# Minibinder design against a putative DNA-binding protein

The target is a putative DNA-binding protein of the MmcQ/YjbR family from Lactovum miscens.

Target sequence: MTLYELYEICENLGPIYQNCPFSKMEKDKTPTVAIRHLKNKKIFCYWIQHQDGDLVIAVKLNPERAETLREEFGAVNPAWHMNKTHWSDIKLDSDLSDEQILTLVEESYQLTK

Starting binder sequence: SDEADERQLQNGVLKGKDPEAGKYYDQSEALLEEAEAAKGDKKKHDALMKQVAALYEKMDRIYKKFQ

In silico complex, binder last:
Amino acid sequence: MTLYELYEICENLGPIYQNCPFSKMEKDKTPTVAIRHLKNKKIFCYWIQHQDGDLVIAVKLNPERAETLREEFGAVNPAWHMNKTHWSDIKLDSDLSDEQILTLVEESYQLTK
Amino acid sequence: SDEADERQLQNGVLKGKDPEAGKYYDQSEALLEEAEAAKGDKKKHDALMKQVAALYEKMDRIYKKFQ
Repeated sequence: MTLYELYEICENLGPIYQNCPFSKMEKDKTPTVAIRHLKNKKIFCYWIQHQDGDLVIAVKLNPERAETLREEFGAVNPAWHMNKTHWSDIKLDSDLSDEQILTLVEESYQLTK
Repeated sequence: SDEADERQLQNGVLKGKDPEAGKYYDQSEALLEEAEAAKGDKKKHDALMKQVAALYEKMDRIYKKFQ
């Protein structure tokens, strides 16, 4: 899954936009991309490169849901950059399909709406 | 709003850029974990969250160096 494909999936959920809020701090690195509700401007998904070079999609989930997913899938880990109870990192090209990733992105969208 | 989520993401990215901010970030994460465990005790939870807020203020001052 690419950032373009992720954004296209998110556009199908409802009115959204994206920005790069840390570009001054990140400079020449792959920028962090926050995907947000248009109306309330809350982040429901972000694309970030970890310091080890790995690309992840991070989403907000119900804590019990997130704990279950982390037990079932190696791709799902507590977020590096956010509250680890509510935010999870989804490692790309791992044991989650694009359809499963879309389901989690939609859950985050609904939780933040 | 969920300005707390955006502020938390900012601080997580800042940790990779500034060692002092990284220390404050690690301390805030330990306090957040303790606060989550104390959700049934409003007084304890609120005291822990006040300490988190103070650490976030310190990180905000460091973040401004990059602006």

All structures here are computed models, and every binding outcome is a prediction drawn from them rather than a measurement.

## Trial 1: G16D

Gly16 sits in helix 1 of the starting binder, which has no reliable docked position from which to read contacts. Predicted binding with G16D improves greatly, and this variant becomes the baseline.

Asp16 rests against target Gln51, hydrogen bonds to it through the backbone, and also hydrogen bonds to target Trp80 and His81. A short carboxylate suits these polar partners and probably helps settle the helix in one place.

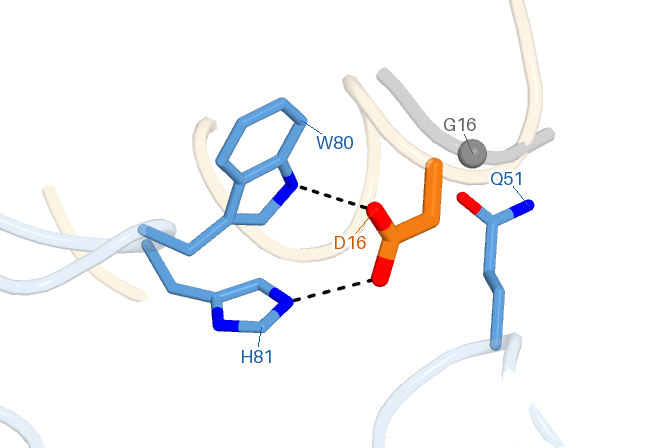
G16D beside target Gln51, Trp80 and His81, with the old side chain in gray, the new one in orange and target residues in blue. Here and below, any dashes link polar atoms that lie close in one sampled model; the description keeps to bonds found in a majority of the models.

## Trial 2: Q8R

Gln8, in binder helix 1, lies against target Met82 and Asn83 and hydrogen bonds to the Asn83 backbone. Provided Q8R is present, the binder's hold on the target is expected to loosen, so the baseline stays.

Arg8 keeps only the packing on Asn83. Binder Leu9 gains contact with target His81, but Lys15 and Asp16 lose target Trp80, and Tyr25 loses a hydrogen bond to the target Met82 backbone. In this setting, the longer, charged side chain seems to unsettle the fit along the target loop.

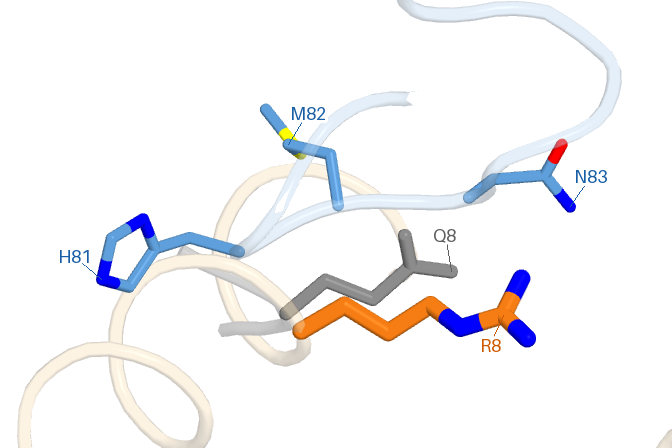
Q8R beside target His81, Met82 and Asn83.

## Trial 3: D2E

Asp2, at the start of binder helix 1, touches target Lys42. Engineered into the baseline, D2E roughly preserves predicted binding and is not carried forward.

Glu2 reaches target Lys41 as well as Lys42. Both acids complement these lysines, which may be why the extra length matters little.

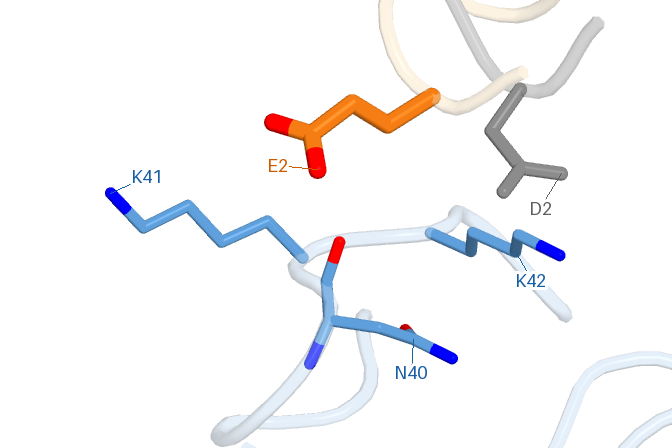
D2E beside target Asn40, Lys41 and Lys42.

## Trial 4: E33Q

Glu33, in binder helix 2, only grazes target Thr85. E33Q yields a binder predicted to grip the target about as firmly as the baseline, which is retained.

Gln33 makes no lasting contact with the target. The charge at this peripheral position appears to contribute little.

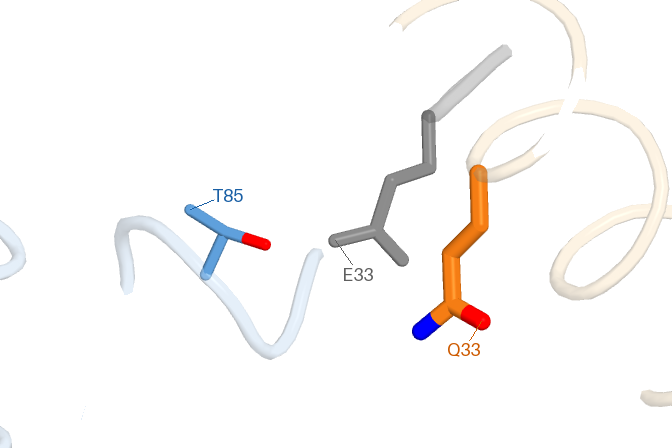
E33Q near target Thr85.

## Trial 5: Q10R and K17F

Both substitutions fall in binder helix 1. Gln10 lies on target Phe22, while Lys17 lies on target Met25 and hydrogen bonds to its backbone. Introducing the pair raises predicted binding, and both enter the baseline.

Arg10 stays on Phe22. Phe17 gives up the hydrogen bond but covers Met25 and target Glu26, and binder Leu9 picks up target His81. An aromatic ring suits a methionine, and arginine can lie along a phenyl ring, so either substitution could account for the gain.

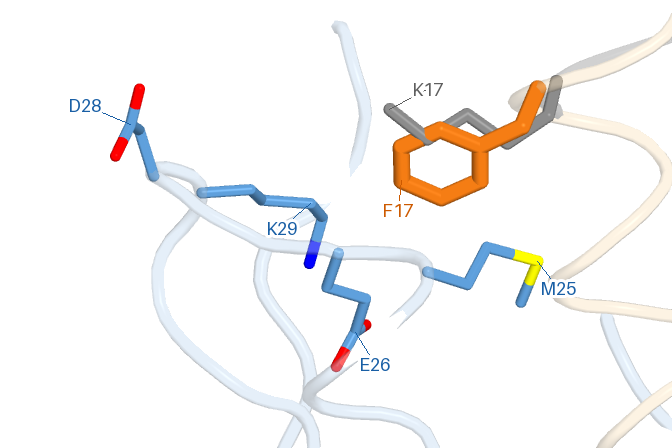
K17F beside target Met25, Glu26, Asp28 and Lys29.

## Trial 6: Q8R and R61K

Binder Gln8 still contacts target Met82 and Asn83, including the hydrogen bond to the Asn83 backbone. Arg61, in helix 3, has no stable target partner. With Q8R and R61K, the complex is predicted to form less readily, and neither is kept.

Arg8 touches both target residues but lacks the hydrogen bond, and binder Val13 slips off target Glu26. Lys61 remains out of contact. Q8R is the likelier cause, given its similar effect alone in trial 2.

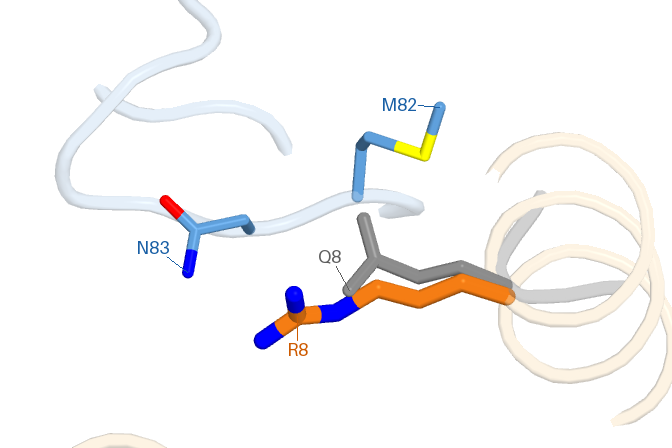
Q8R beside target Met82 and Asn83.

## Trial 7: G12A, V13L and K15F

In binder helix 1, Gly12 brushes target His81, Val13 nestles among target Phe22, Met25, Glu26 and His81, and Lys15 leans on target Trp80. Predicted binding with these substitutions worsens sharply, and the baseline stands.

Ala12 presses on His81, Leu13 keeps only Phe22, and Phe15 moves to target Gln51. Binder Gln8 loses its packing on target Asn83, and Asp16 its backbone hydrogen bond to Gln51. New contacts form at the helix's start, including a salt bridge from Asp2 to target Lys60, but do not compensate. Added bulk at a close-fitting surface may displace the helix, though no single substitution can be blamed.

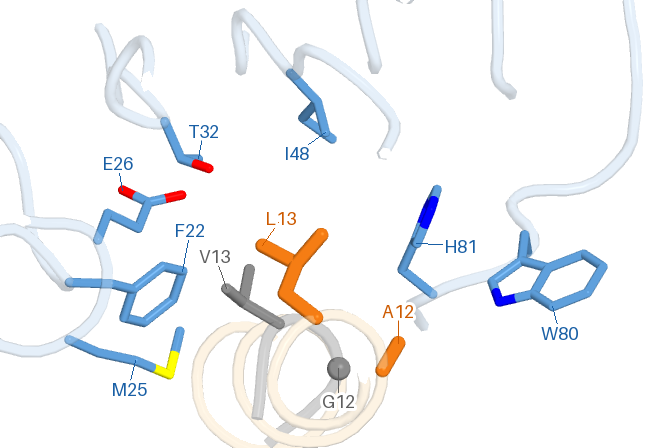
V13L and G12A among target Phe22, Met25, Glu26, Thr32, Ile48, Trp80 and His81.

## Trial 8: S1V, V13L and E29T

Binder Ser1 makes no lasting target contact, Val13 sits among target Phe22, Met25, Glu26 and His81, and Glu29 in helix 2 skims target Asn83 and Lys84. With all three substitutions present, the modelled hold on the target loosens, and they are set aside.

Val1 stays free, and Thr29 touches Lys84 but has no charge to complement it. Leu13 retains Phe22 and His81 only, while binder Leu9 loses His81 and Lys15 loses target Trp80. Leucine has now twice failed to reach Met25 and Glu26, suggesting that compact valine fits better, although V13L has not been tested alone.

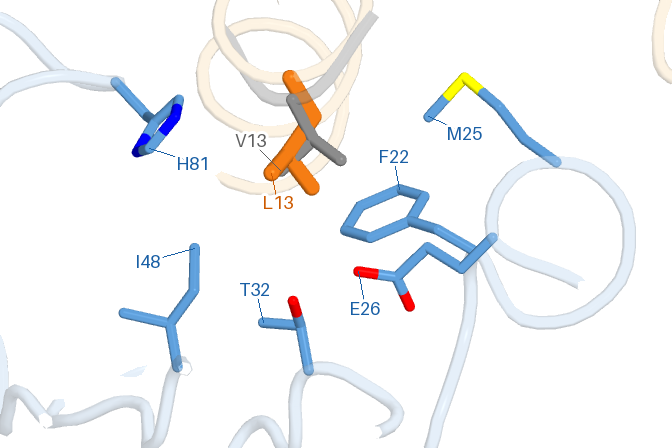
V13L among target Phe22, Met25, Glu26, Thr32, Ile48 and His81.

## Trial 9: Q8R and D46N

Binder Gln8 rests on target Met82 and Asn83 and hydrogen bonds to the latter's backbone, while Asp46 in helix 3 has no steady target partner. Engineered into the baseline, the pair loosens predicted binding and is dropped.

Arg8 touches only Asn83, binder Val13 again loses target Glu26, and Asn46 makes no lasting contact. The common thread with trials 2 and 6 is Arg8, which forfeits the hydrogen bond each time in a binder carrying Asp16.

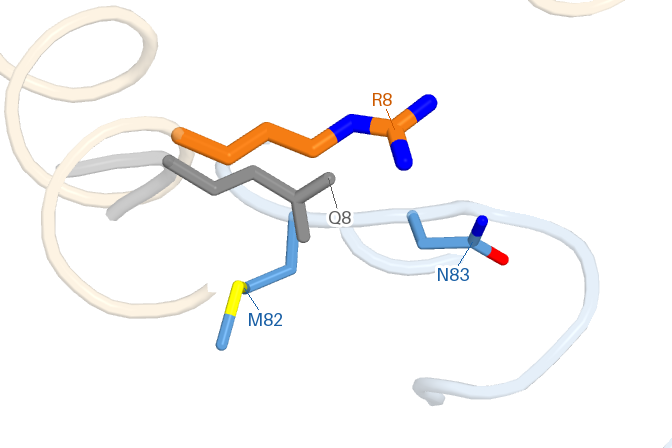
Q8R beside target Met82 and Asn83.

## Trial 10: D16P and F66L

Binder Asp16 contacts target Gln51, with a backbone hydrogen bond, and hydrogen bonds to target His81. Phe66, in helix 3, lies on target Met25. The substitutions yield a binder predicted to grip far less firmly than the baseline, which is unchanged.

Pro16 touches Gln51 but makes neither hydrogen bond, and Leu66 hardly reaches Met25. Binder Leu9 and Lys15 lose target His81 and Trp80, respectively. Gains elsewhere, including a salt bridge from binder Glu29 to target Lys84, fall short. Proline lacks an amide hydrogen and tends to distort helices, but thinner cover over Met25 may also contribute.

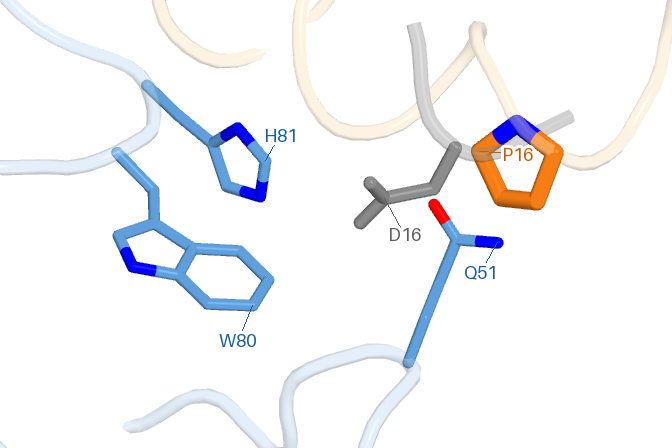
D16P beside target Gln51, Trp80 and His81.

## Trial 11: R61K

Arg61, in binder helix 3, has no persistent contact with the target. Introducing R61K leaves predicted binding essentially intact, and the baseline keeps arginine.

Lys61 preserves the charge and is equally uninvolved. This supports attributing the loss in trial 6 to Q8R.

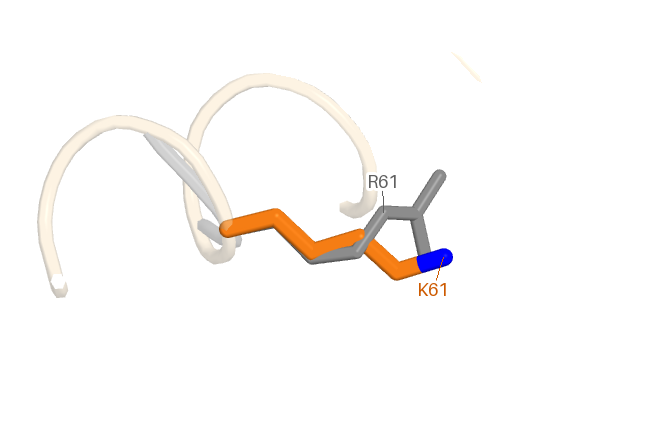
R61K, with no target residue close enough to be drawn.

## Trial 12: D2E, L9E and R10E

In binder helix 1, Asp2 touches target Lys41, Leu9 sits among target Phe22, Tyr46, His81 and Met82, and Arg10 lies on Phe22. With glutamate at all three positions, the complex is predicted to form far less readily, and the variant is discarded.

No dependable docked arrangement emerges, so new contacts cannot be read. D2E was tolerated earlier, which points toward the other substitutions. Burying a carboxylate in Leu9's largely hydrophobic pocket should be costly, and reversing the charge at position 10 may add to that cost.

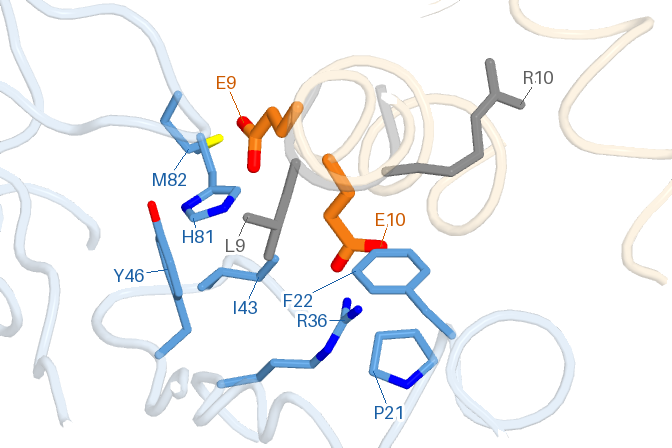
L9E and R10E laid onto the earlier design's pose, near target Phe22, Arg36, Tyr46, His81 and Met82.

## Trial 13: Q8R, D16G and D46N

Binder Gln8 contacts target Met82 and Asn83, Asp16 hydrogen bonds to target Gln51 and His81, and Asp46 has no steady partner. Predicted binding with these substitutions improves, and all three join the baseline.

Arg8 now lies on target His81 and Met82, despite the nearby positive charge of target Lys84. Gly16 only brushes Gln51, and Asn46 stays out of contact. Binder Leu9 gains a backbone-to-backbone hydrogen bond with His81, Asp2 forms a salt bridge with target Lys42, and Asp5 meets Met82. In exchange, Asp2, Glu6 and Leu9 lose packing on target Lys41, Phe22 and Met82, respectively.

This variant differs from trial 9 only by D16G, so that substitution makes the difference in this background. Removing the side chain plausibly lets helix 1 reseat in a way that accommodates Arg8. Aspartate helped the starting sequence, so the preference at position 16 evidently depends on the rest of the binder.

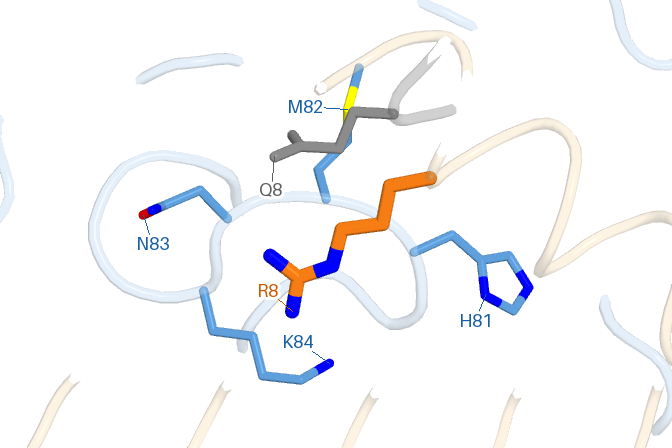
Q8R beside target His81, Met82, Asn83 and Lys84.

## Trial 14: G16M

Binder Gly16 makes only glancing contact with target Gln51. Provided G16M is present, the hold on the target is expected to loosen greatly, so glycine stays.

Met16 packs against Gln51, and the contacts alone do not explain the loss. One possibility is that a long side chain crowds the reseated helix while offering none of aspartate's hydrogen bonds.

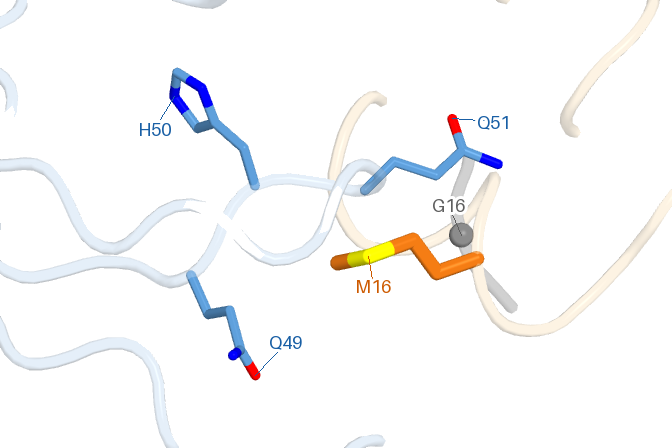
G16M beside target Gln49, His50 and Gln51.

## Trial 15: L9F, L14V and E36D

Binder Leu9 sits among target Phe22, Tyr46 and His81, with its backbone bonded to that of His81. Leu14, also in helix 1, lies on target Met25, and Glu36 in helix 2 grazes target Thr85. Engineered into the baseline, these substitutions severely loosen predicted binding, and none is kept.

The model finds no trustworthy placement for the binder. Phenylalanine may overfill the Leu9 pocket, and valine may fall short of Met25 while favoring the helix less. Peripheral E36D seems a less likely cause, but the effects are not separated.

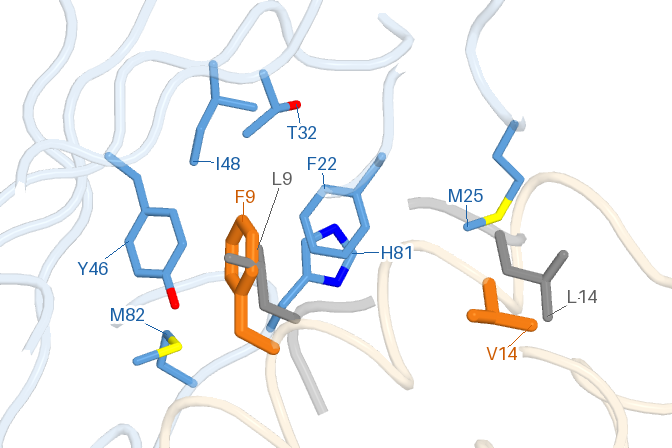
L9F and L14V near target Phe22, Met25, Tyr46, His81 and Met82.

## Trial 16: L9I, E29K and Q67R

Binder Leu9 occupies its pocket at target Phe22, Tyr46 and His81, Glu29 forms a salt bridge with target Lys84, and terminal Gln67 touches target Lys24. The substitutions yield a binder predicted to grip far less firmly, and the baseline is retained.

Again the binder has no reliable docked position. Isoleucine branches closer to the backbone than leucine and may fit poorly, while E29K and Q67R each put a positive charge beside a target lysine. Any of these could contribute.

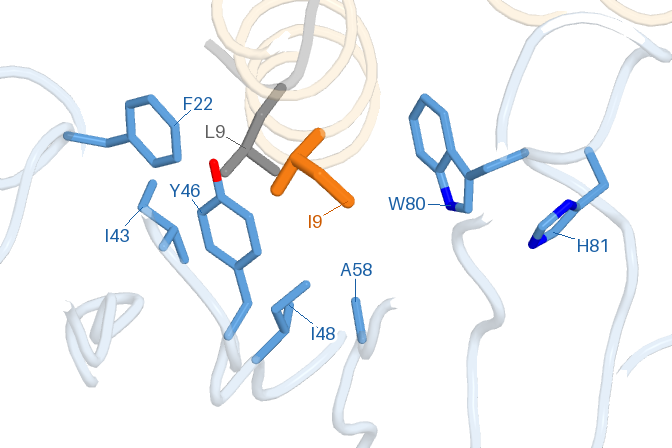
L9I among target Phe22, Ile43, Tyr46, Ile48, Trp80 and His81.

## The resulting design

The best design overall comes from trial 13 and differs from the start by Q8R, Q10R, K17F and D46N, with position 16 back at glycine. Its modelled interface is confident, and its predicted binding is far better than the starting binder's.

Final binder sequence: SDEADERRLRNGVLKGFDPEAGKYYDQSEALLEEAEAAKGDKKKHNALMKQVAALYEKMDRIYKKFQ

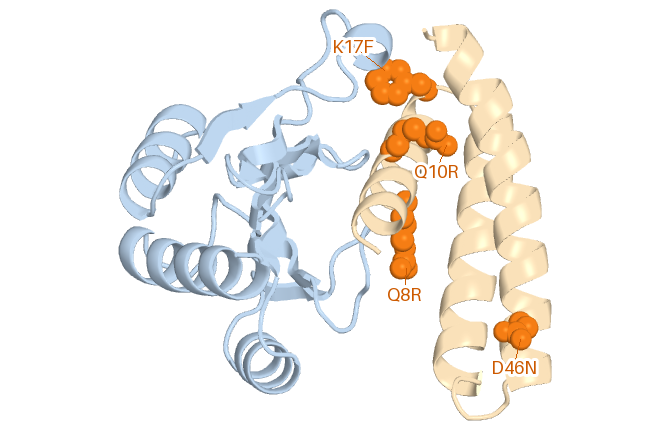
The whole final complex, with the target in pale blue, the binder in pale orange and side chains that differ from the start as orange spheres.

## What the predictions favor

Binder helix 1 carries most of the interface. The predictions favor Leu9 against target Phe22, Tyr46 and His81, compact Val13 against Phe22, Met25 and Glu26, and Arg10 over Phe22. Every variant replacing Leu9 or Val13 fares worse, though always alongside other substitutions. Target Met25 draws hydrophobic and aromatic cover from binder Leu14, Phe17, Tyr63 and Phe66.

Around this core, the models favor acidic binder residues facing basic target residues: Asp2 with Lys42, Glu6 with Arg36 and Glu29 with Lys84. Binder Tyr25 adds hydrogen bonds to target His81 and the Trp80 backbone, and the Gly12 backbone bonds to target Gln51.

Binder positions 8 and 16 are best chosen together, since Gln8 suits Asp16, whereas Arg8 is favored only in the design with Gly16. The predictions argue against methionine at 16 and, less directly, against proline there, added bulk at 12 and 13, charge at 9 and a positive residue at 29. Conservative substitutions at binder positions 2, 33 and 61 make little predicted difference.